Designing a minibinder against an Archangiaceae immunoglobulin-like domain

The surface covered by the binder consists of a strand of the target, the loop leading into it, and neighbouring side chains, both oily and polar. The target is an immunoglobulin-like domain-containing protein from Archangiaceae, and the binder has 71 residues. Every structure and binding effect described here is computed rather than measured.

Target sequence: MTRWSLLLSCGAWMGLSACGPMGEALLATEQEVYSPGSELTVRLHNVSLRSLHYNLCYISLQREGPAGWVGVQIREPDESCPAILLNLKPGEAKSTQITLDSTLAEGTYRFSTSVELDGERRAVTSNSIQVTSQAAP

Starting binder sequence: GKLYEFFDFKGYIPKPSDSKYITVKVSAKNKKEFIKTLEKLGVSEKHAKKIYKFLLKQGADDFYLYLKPKQ

Predicted starting complex, target first:
């Protein structure tokens, strides 16, 4: 007469902070430290085997804050991007130039852009960068 | 009349599920024809010139243009 054995076999219900395996796209800067007012290059690289649709004109800048990342305006309020998507073939990369506002507060920042893969919208975020007024080494 | 109007908005690209877009070819030698084509689709001359300049800068030979039906 066996009272318990069945319950012991059900141990592994958990542990799925599943990171999807897909590095489908990488977004990166050339450096990790920048001054306010400097110009930088952000590069989107399609590392998938599929075509990826994108528009880097819609790229955004975010600042790390106590409650998470907060959007920072990098375009004039009356500026607009064309509502179009471009094709980035497997293995291709495209860059855009961003000028940081000369009054940008010091802190930790990242870039974010949306891409579409197989008709599915996905966010891609860059490495963190440090914005500082001090001269770079 | 035009049956559609061009999306031109900040911060977002429409979802492909809206399904109101077409592929448009770009040619540097045919700027006038490109602008006329987009005007027939409901894109203003101002926006068509902006798109043309953007596509040349990107080196793209086609793109997906999003339209929405007029209300």
């Amino acid at each position: 007469m066996t009272r318990w054995s069945l319950l012991l076999s059900c141990g592994a219900w958990m542990g799925l902070s599943a990171c999807g395996p897909m590095g489908e796209a990488l977004l990166a800067t050339e450096q990790e430290v920048y001054s306010p007012g400097s110009e930088l290059t952000v590069r989107l690289h399609n590392v998938s085997l599929r075509s990826l649709h994108y528009n880097l004109c819609y790229i955004s800048l975010q600042r790390e804050g106590p409650a998470g990342w907060v959007g920072v305006q990098i375009r004039e309020p009356d500026e607009s991007c064309p509502a179009i998507l471009l094709n980035l073939k497997p293995g291709e990369a495209k860059s855009t130039q961003i000028t940081l506002d000369s009054t940008l507060a010091e802190g930790t920042y990242r870039f974010s852009t949306s891409v579409e893969l197989d008709g599915e919208r996905r966010a891609v975020t860059s490495n963190s960068i440090q914005v500082t007024s001090q001269a770079a080494p | 009349g035009k049956l559609y109007e061009f999306f031109d908005f900040k911060g977002y690209i429409p979802k492909p599920s809206d399904s109101k877009y077409i592929t448009v070819k770009v040619s540097a030698k045919n700027k006038k024809e490109f602008i006329k084509t987009l005007e027939k689709l409901g894109v203003s001359e101002k926006h068509a010139k902006k798109i043309y300049k953007f596509l040349l800068k990107q080196g793209a030979d086609d793109f997906y243009l999003y339209l929405k039906p007029k209300q």

At the start, the binder's second strand pairs with the target's backbone at A83 and L85. Its second helix lies over target P82, I84 and L86, and its long opening loop reaches target R121. Each candidate is made from the incumbent, the best design so far, and compared with it. Mutations are always in the binder, and target residues are marked as such.

Problem. The first candidate carries F7M, L55G and Y64A. F7 grazes target A83, L55 rests on target I84, and Y64 lies against target H53 and L85, pairing backbones with the latter. Do these mutations improve predicted binding?

Solution. No, they make it worse, and the starting design stays. No reliable bound arrangement emerges. Removing interface bulk and putting a flexible glycine in a helix are both plausible causes.

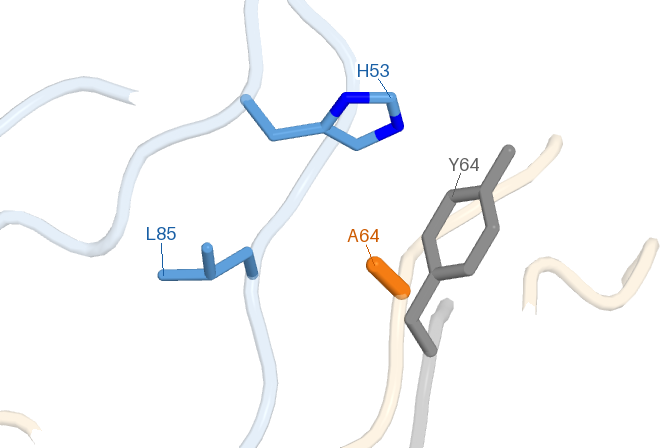
Y64A beside target H53 and L85, with the old side chain gray, the new one orange and target residues blue. Only one of the repeated predictions is pictured each time, with dashes for its possible hydrogen bonds; the description keeps to bonds found in a majority of the models.

Problem. Binder F6 touches target P82, while F54 sits among target N55, C57, P82, I84 and L86. After F6M and F54W, is the binder predicted to bind more or less avidly?

Solution. Less avidly, it seems, so both are dropped. The binder's placement is again uncertain. Tryptophan may be too bulky here, though F6M could also be responsible.

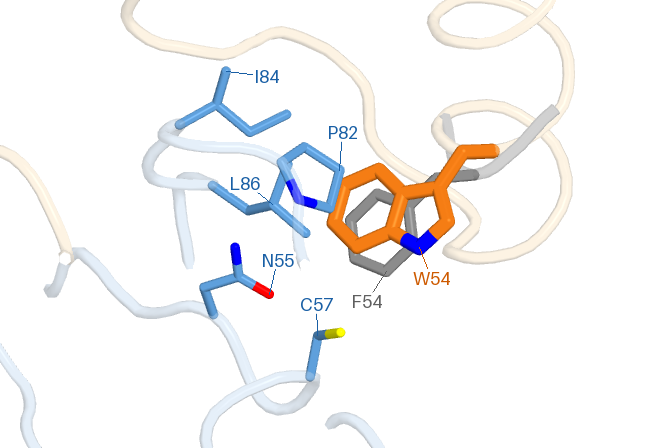
F54W with target N55, C57, P82, I84 and L86.

Problem. Next come F6Y, I13L, F54Y and Y64I. F6, F54 and Y64 have the contacts just described, and I13 touches target L85 and makes a backbone hydrogen bond to target R121. Is predicted binding stronger or weaker?

Solution. Much stronger, and this becomes the incumbent. Y6 hydrogen-bonds to the backbone of target A83, and Y54 to target N55. L13 lies against target Y58, L85 and R121, I64 preserves the strand pairing, and F9 gains a backbone pairing with target C81. Tyrosine plausibly suits both sites by keeping the ring while adding a hydroxyl for a polar partner, but no mutation can take sole credit.

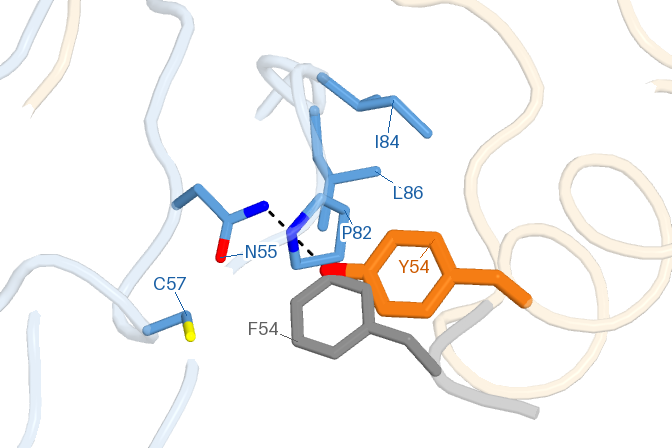
F54Y with target N55, C57, P82, I84 and L86.

Problem. Binder F7 skims target A83, Q58 touches target L86 and shares a backbone hydrogen bond with target K94, and L65 meets target I84. Do F7E, Q58N and L65I enhance binding in the model?

Solution. Yes, and all three are carried forward. Their own contacts persist, while D62 gains a hydrogen bond to target H53, Y54 settles against target N55, and L55 reaches target L86. Isoleucine's liking for strands may help seat the binder.

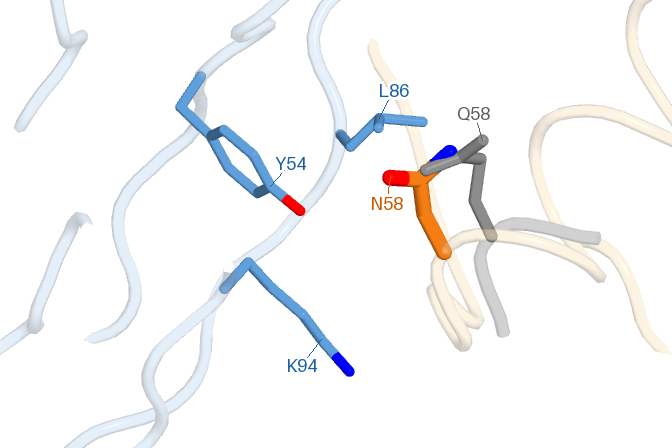
Q58N with target Y54, L86 and K94.

Problem. Binder D8 leans on target C81 and K10 on target S80. Y54 hydrogen-bonds to target N55 and covers target P82, I84 and L86. Do D8K, K10A and Y54H reduce predicted binding?

Solution. Yes, sharply, and they are discarded. K8 finds no lasting partner, A10 only brushes target S80, and H54 retains just a faint touch on target L86. Histidine is probably too short and polar to do tyrosine's work.

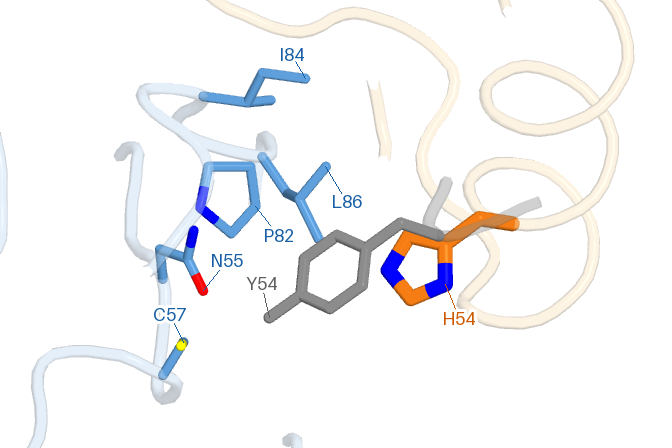
Y54H with target N55, C57, P82, I84 and L86.

Problem. Beside D8 and its contact with target C81, binder F9 rests on target Y58 and A83 and pairs backbones with target C81. How do D8P and F9Q alter the modelled interaction?

Solution. It is diminished, so the incumbent stands. P8 makes only glancing contacts, and Q9 keeps the pairing but leaves target A83. Backbone hydrogen bonds from G11 to target R75, and from D61 and D62 to target N87, disappear, suggesting a shift beyond the mutated loop.

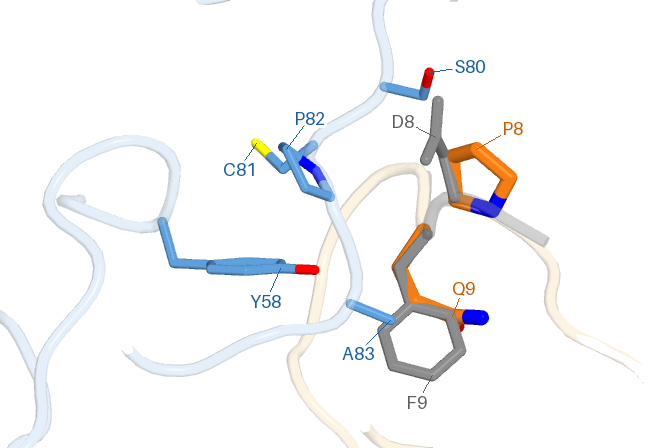
F9Q and D8P with target Y58, S80, C81, P82 and A83.

Problem. Now D8P and F9Q come with K15E and K25Y. Binder K15 grazes target R121, and K25 grazes target H53. Does this set improve predicted binding?

Solution. No, it makes it worse and is set aside. E15 and Y25 remain peripheral, and the glutamate forms no salt bridge with target R121. G11 again loses target R75, and L55 leaves target L86.

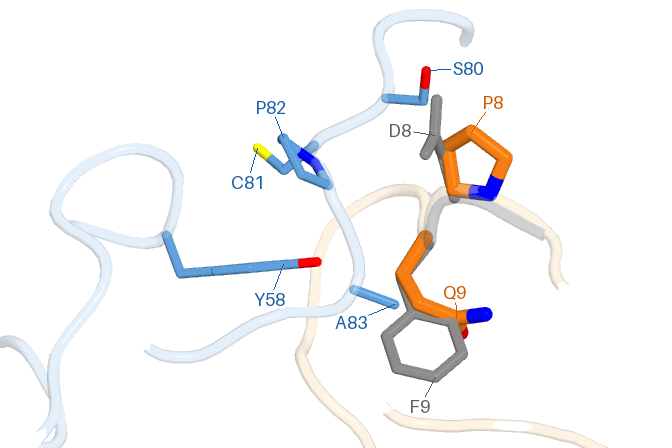
F9Q and D8P with target Y58, S80, C81, P82 and A83.

Problem. Binder L13 spans target Y58 and L85, and I65 meets target I84. After L13V and I65V, is binding expected to be more or less avid?

Solution. Far less avid, and neither is kept. V65 still touches target I84, but V13 no longer reaches target L85, and the hydrogen bonds from G11 to target R75 and Y66 to target R121 vanish. Valine may be too short to fill these hydrophobic spaces.

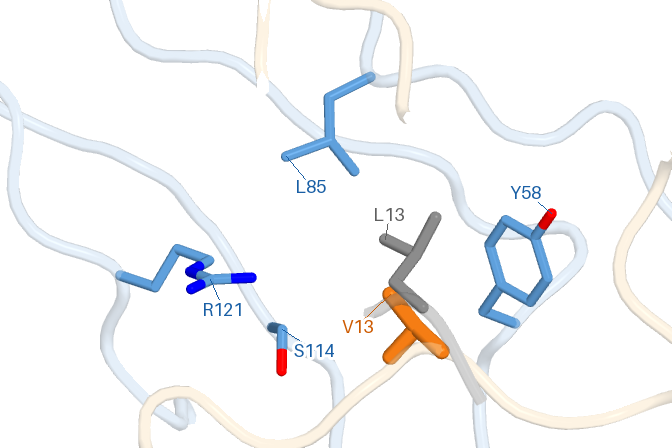
L13V with target Y58, L85, S114 and R121.

Problem. D8P is tried alone, replacing the aspartate that leans on target C81. Which word fits its predicted binding, stronger or weaker?

Solution. Neither; it is about equal, and the incumbent remains. P8 skims target S80, C81 and A83, and G11 loses its bond to target R75. That bond and the aspartate's contact both appear dispensable here.

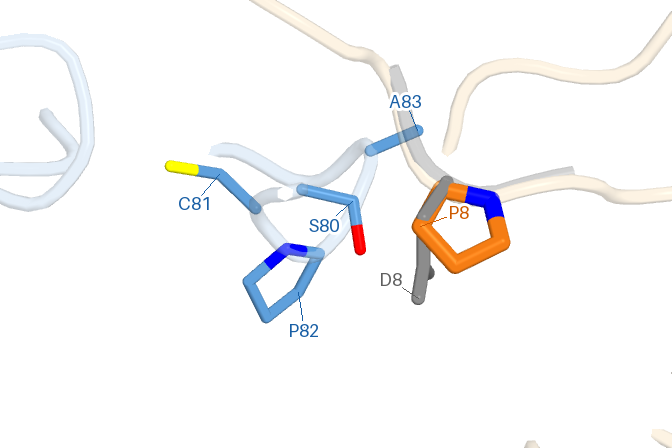
D8P with target S80, C81, P82 and A83.

Problem. Binder F9 engages target Y58, C81 and A83, K25 brushes target H53, and I35, in the first helix, has no regular target partner. Do F9Q, K25H and I35V enhance predicted binding?

Solution. No, it is essentially unaltered, and they are not adopted. Q9 retains the phenylalanine's partners, while H25 and V35 stay off the target. A few contacts elsewhere lapse with little apparent cost.

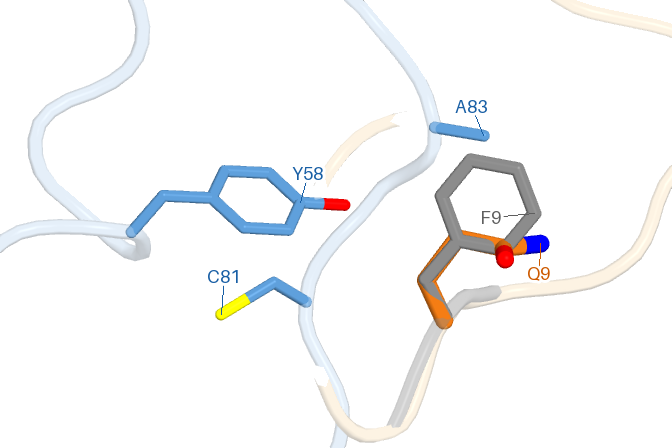
F9Q with target Y58, C81 and A83.

Problem. Binder Y6 and Y54 hydrogen-bond to target A83 and N55 respectively, P16 rests on target R121, and I64 touches target H53 while pairing with target L85. Do Y6F, P16D, Y54L and I64Y reduce computed binding?

Solution. Yes, greatly, so the incumbent holds. Both tyrosine hydrogen bonds are gone, L54 only skims target P82 and I84, and D16 loses touch with the target. Y64 keeps the pairing, so the lost hydroxyls and packing are the likelier causes.

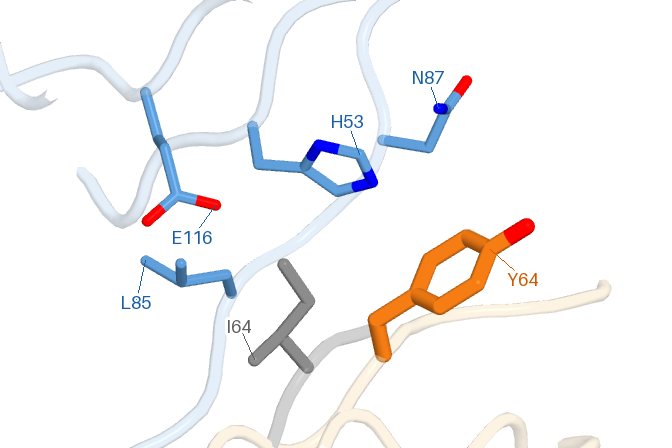
I64Y with target H53, L85, N87 and E116.

Problem. Take the same two hydrogen-bonding tyrosines and the strand residue paired with target L85. How do Y6D, Y54F and I64P alter the predicted interaction?

Solution. It is greatly diminished, and the candidate is dropped. No dependable complex is obtained, so explanations rest on chemistry. Proline lacks the backbone NH used in strand pairing, and both tyrosine hydroxyls are removed.

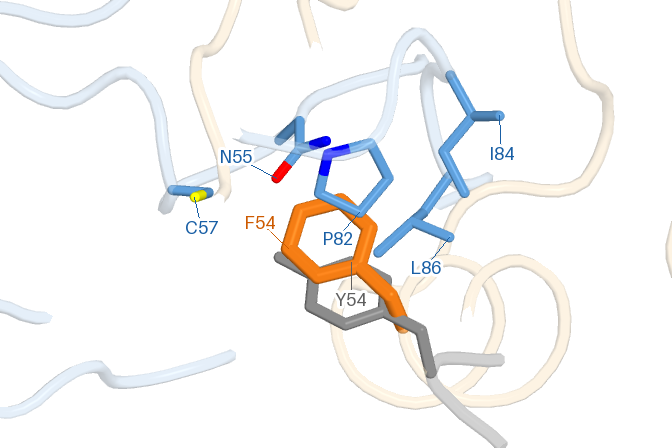
Y54F, laid onto the earlier design's pose, with target N55, C57, P82, I84 and L86.

Problem. Binder D8 touches target C81, K10 touches target S80, and I51, in the second helix, presses on target I84. Do D8S, K10L and I51A improve modelled binding?

Solution. No, they make it much worse and are rejected. S8 and A51 hardly reach their partners, L10 moves to target A83, and Y6 loses its hydrogen bond there. A gap over target I84, a rearranged loop, or both could explain this.

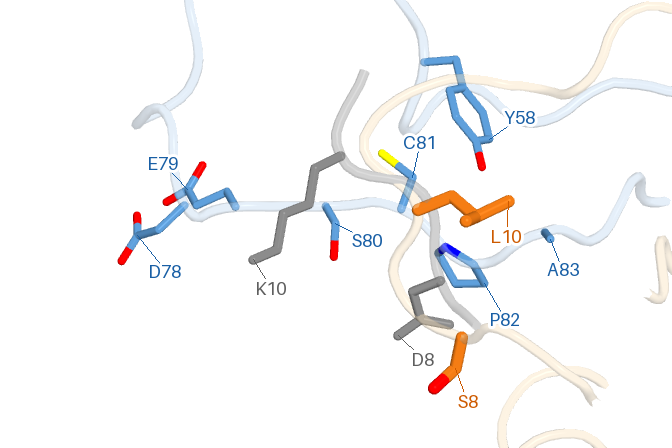
K10L and D8S with target Y58, D78, E79, S80, C81, P82 and A83.

Problem. F9Q is tried alone, removing the ring that rests on target Y58 and A83. Is the binder predicted to bind more or less avidly?

Solution. Apparently neither, and F9 stays. Q9 keeps target Y58 and the pairing with target C81, while L13 picks up target A83. The backbone may matter more than the ring here. D8P and F9Q are thus each tolerated, although together they lower predicted binding.

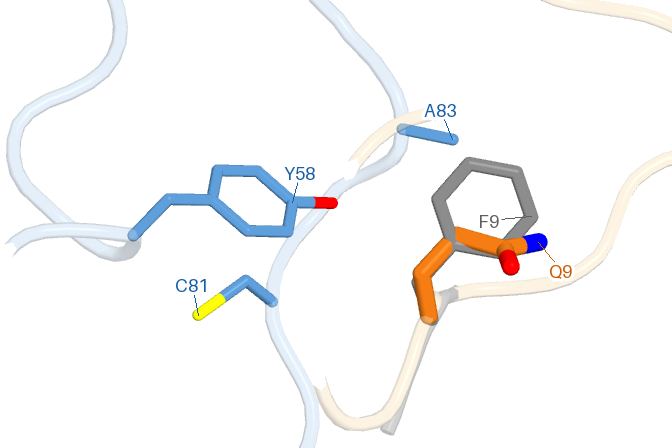
F9Q with target Y58, C81 and A83.

Problem. Binder Y12, in the opening loop, only brushes target Y58. With Y12P, is predicted binding stronger or weaker?

Solution. Stronger, and this becomes the incumbent. P12 lightly touches target Y58 and R75, and K10 gains a backbone hydrogen bond to target R75. This lone mutation earns the credit, probably because proline holds the loop in a shape suited to the target.

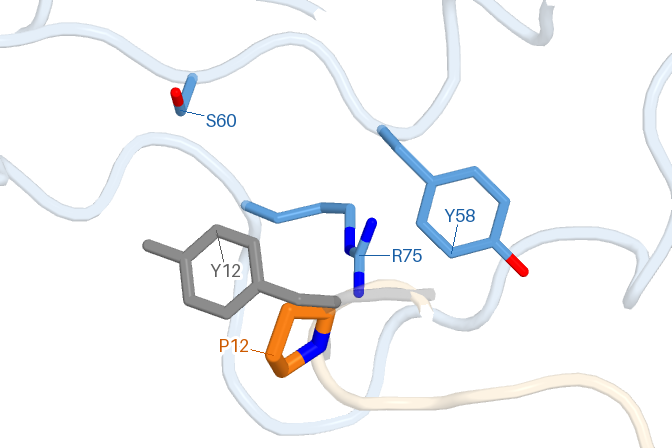
Y12P with target Y58, S60 and R75.

Problem. Binder F9 still engages target Y58, C81 and A83, while S27, in the first strand, has no stable contact. Do F9Q and S27I enhance predicted binding?

Solution. No, they reduce it and are left behind. Q9 keeps those partners and I27 gains none, so the contacts do not explain the decline. S27I is a suspect, but F9Q was neutral only before P12 arrived.

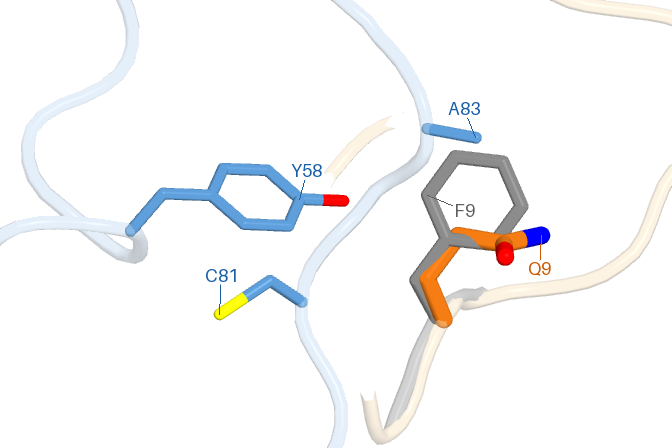
F9Q with target Y58, C81 and A83.

Problem. Binder E7 grazes target A83, D8 touches target C81, P14 makes a backbone hydrogen bond to target R121, and Y54 bonds to target N55. Do E7K, D8S, P14Y and Y54M reduce binding in the model?

Solution. Yes, severely, and none is kept. M54 covers target P82, I84 and L86 but gives up target N55. Y14 keeps its backbone bond, yet K10 and G11 lose target R75, and Y66 loses its bond to target R121. The missing hydroxyl and a looser loop may both contribute.

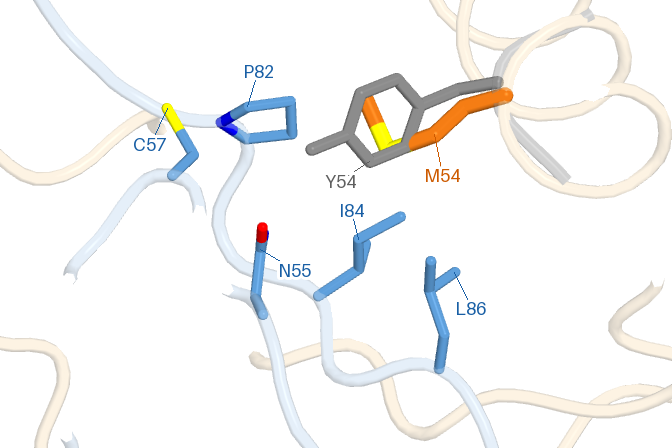
Y54M with target N55, C57, P82, I84 and L86.

Problem. Binder D8 leans on target C81, and F34, in the first helix, has no persistent target contact. How do D8P and F34T alter the predicted interaction?

Solution. It is enhanced, and both join the incumbent. The contacts do not show why: P8 only skims the target, T34 stays away, and L55 leaves target L86. D8P was neutral before Y12P, so the gain might come from the prolines cooperating or from F34T acting through the fold.

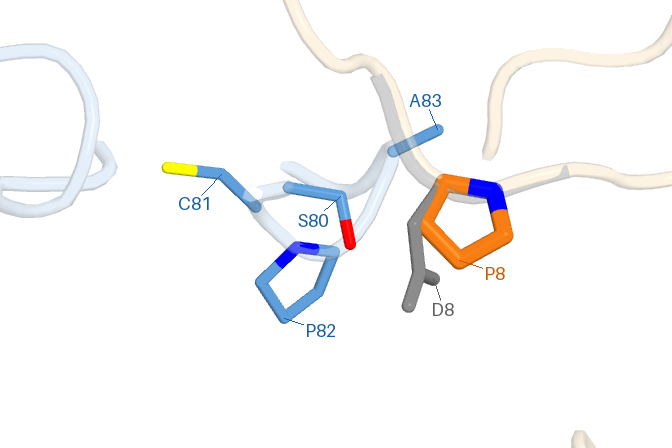
D8P with target S80, C81, P82 and A83.

Problem. Binder Y6 hydrogen-bonds to target A83, L13 spans target Y58 and L85, and I64 pairs backbones with target L85. Do Y6D, L13I and I64P improve predicted binding?

Solution. No, they make it far worse, and the incumbent stays. The binder cannot be placed with confidence, as in the earlier candidate containing Y6D and I64P. Broken strand pairing and the lost ring are plausible causes.

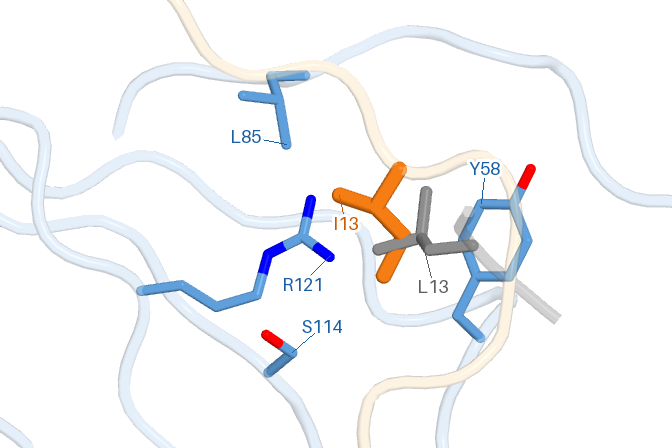
L13I with target Y58, L85, S114 and R121.

The best design overall carries F6Y, F7E, D8P, Y12P, I13L, F34T, F54Y, Q58N, Y64I and L65I. It is predicted to bind far better than the start, with a confidently modelled interface.

Final binder sequence: GKLYEYEPFKGPLPKPSDSKYITVKVSAKNKKETIKTLEKLGVSEKHAKKIYKYLLKNGADDFIIYLKPKQ

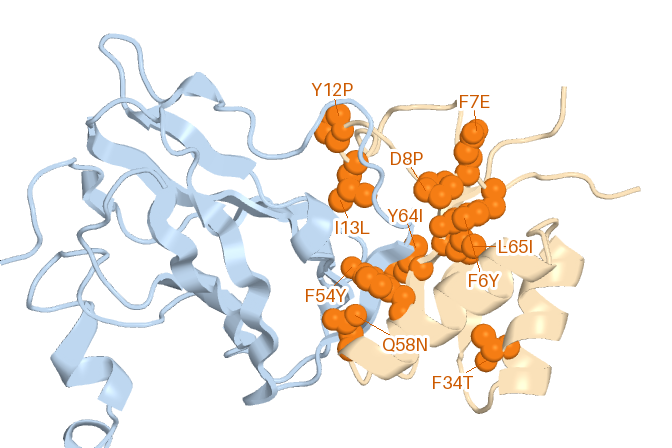
The whole final complex, with the target pale blue, the binder pale orange and side chains that differ from the start as orange spheres.

The predictions favor a binder whose strand pairs with the target's, through D62, I64 and Y66 opposite target N87, L85 and A83. Around that pairing they favor substantial hydrophobic side chains: I51, F63 and I65 over target I84, and leucine at 13 between target Y58 and L85. Tyrosines at 6 and 54 offer both a ring and a hydrogen bond, to target A83 and N55 respectively. At the rim, D61 forms a salt bridge with target K89, and D62 hydrogen-bonds to target H53.

They also favor proline at 12, in a loop whose backbone meets target R75, C81 and R121, while positions 8 and 9 allow some variation, depending on context. They disfavor proline in the paired strand, smaller side chains at 13, 51 and 65, and replacement of either key tyrosine, although these warnings all come from candidates with several mutations.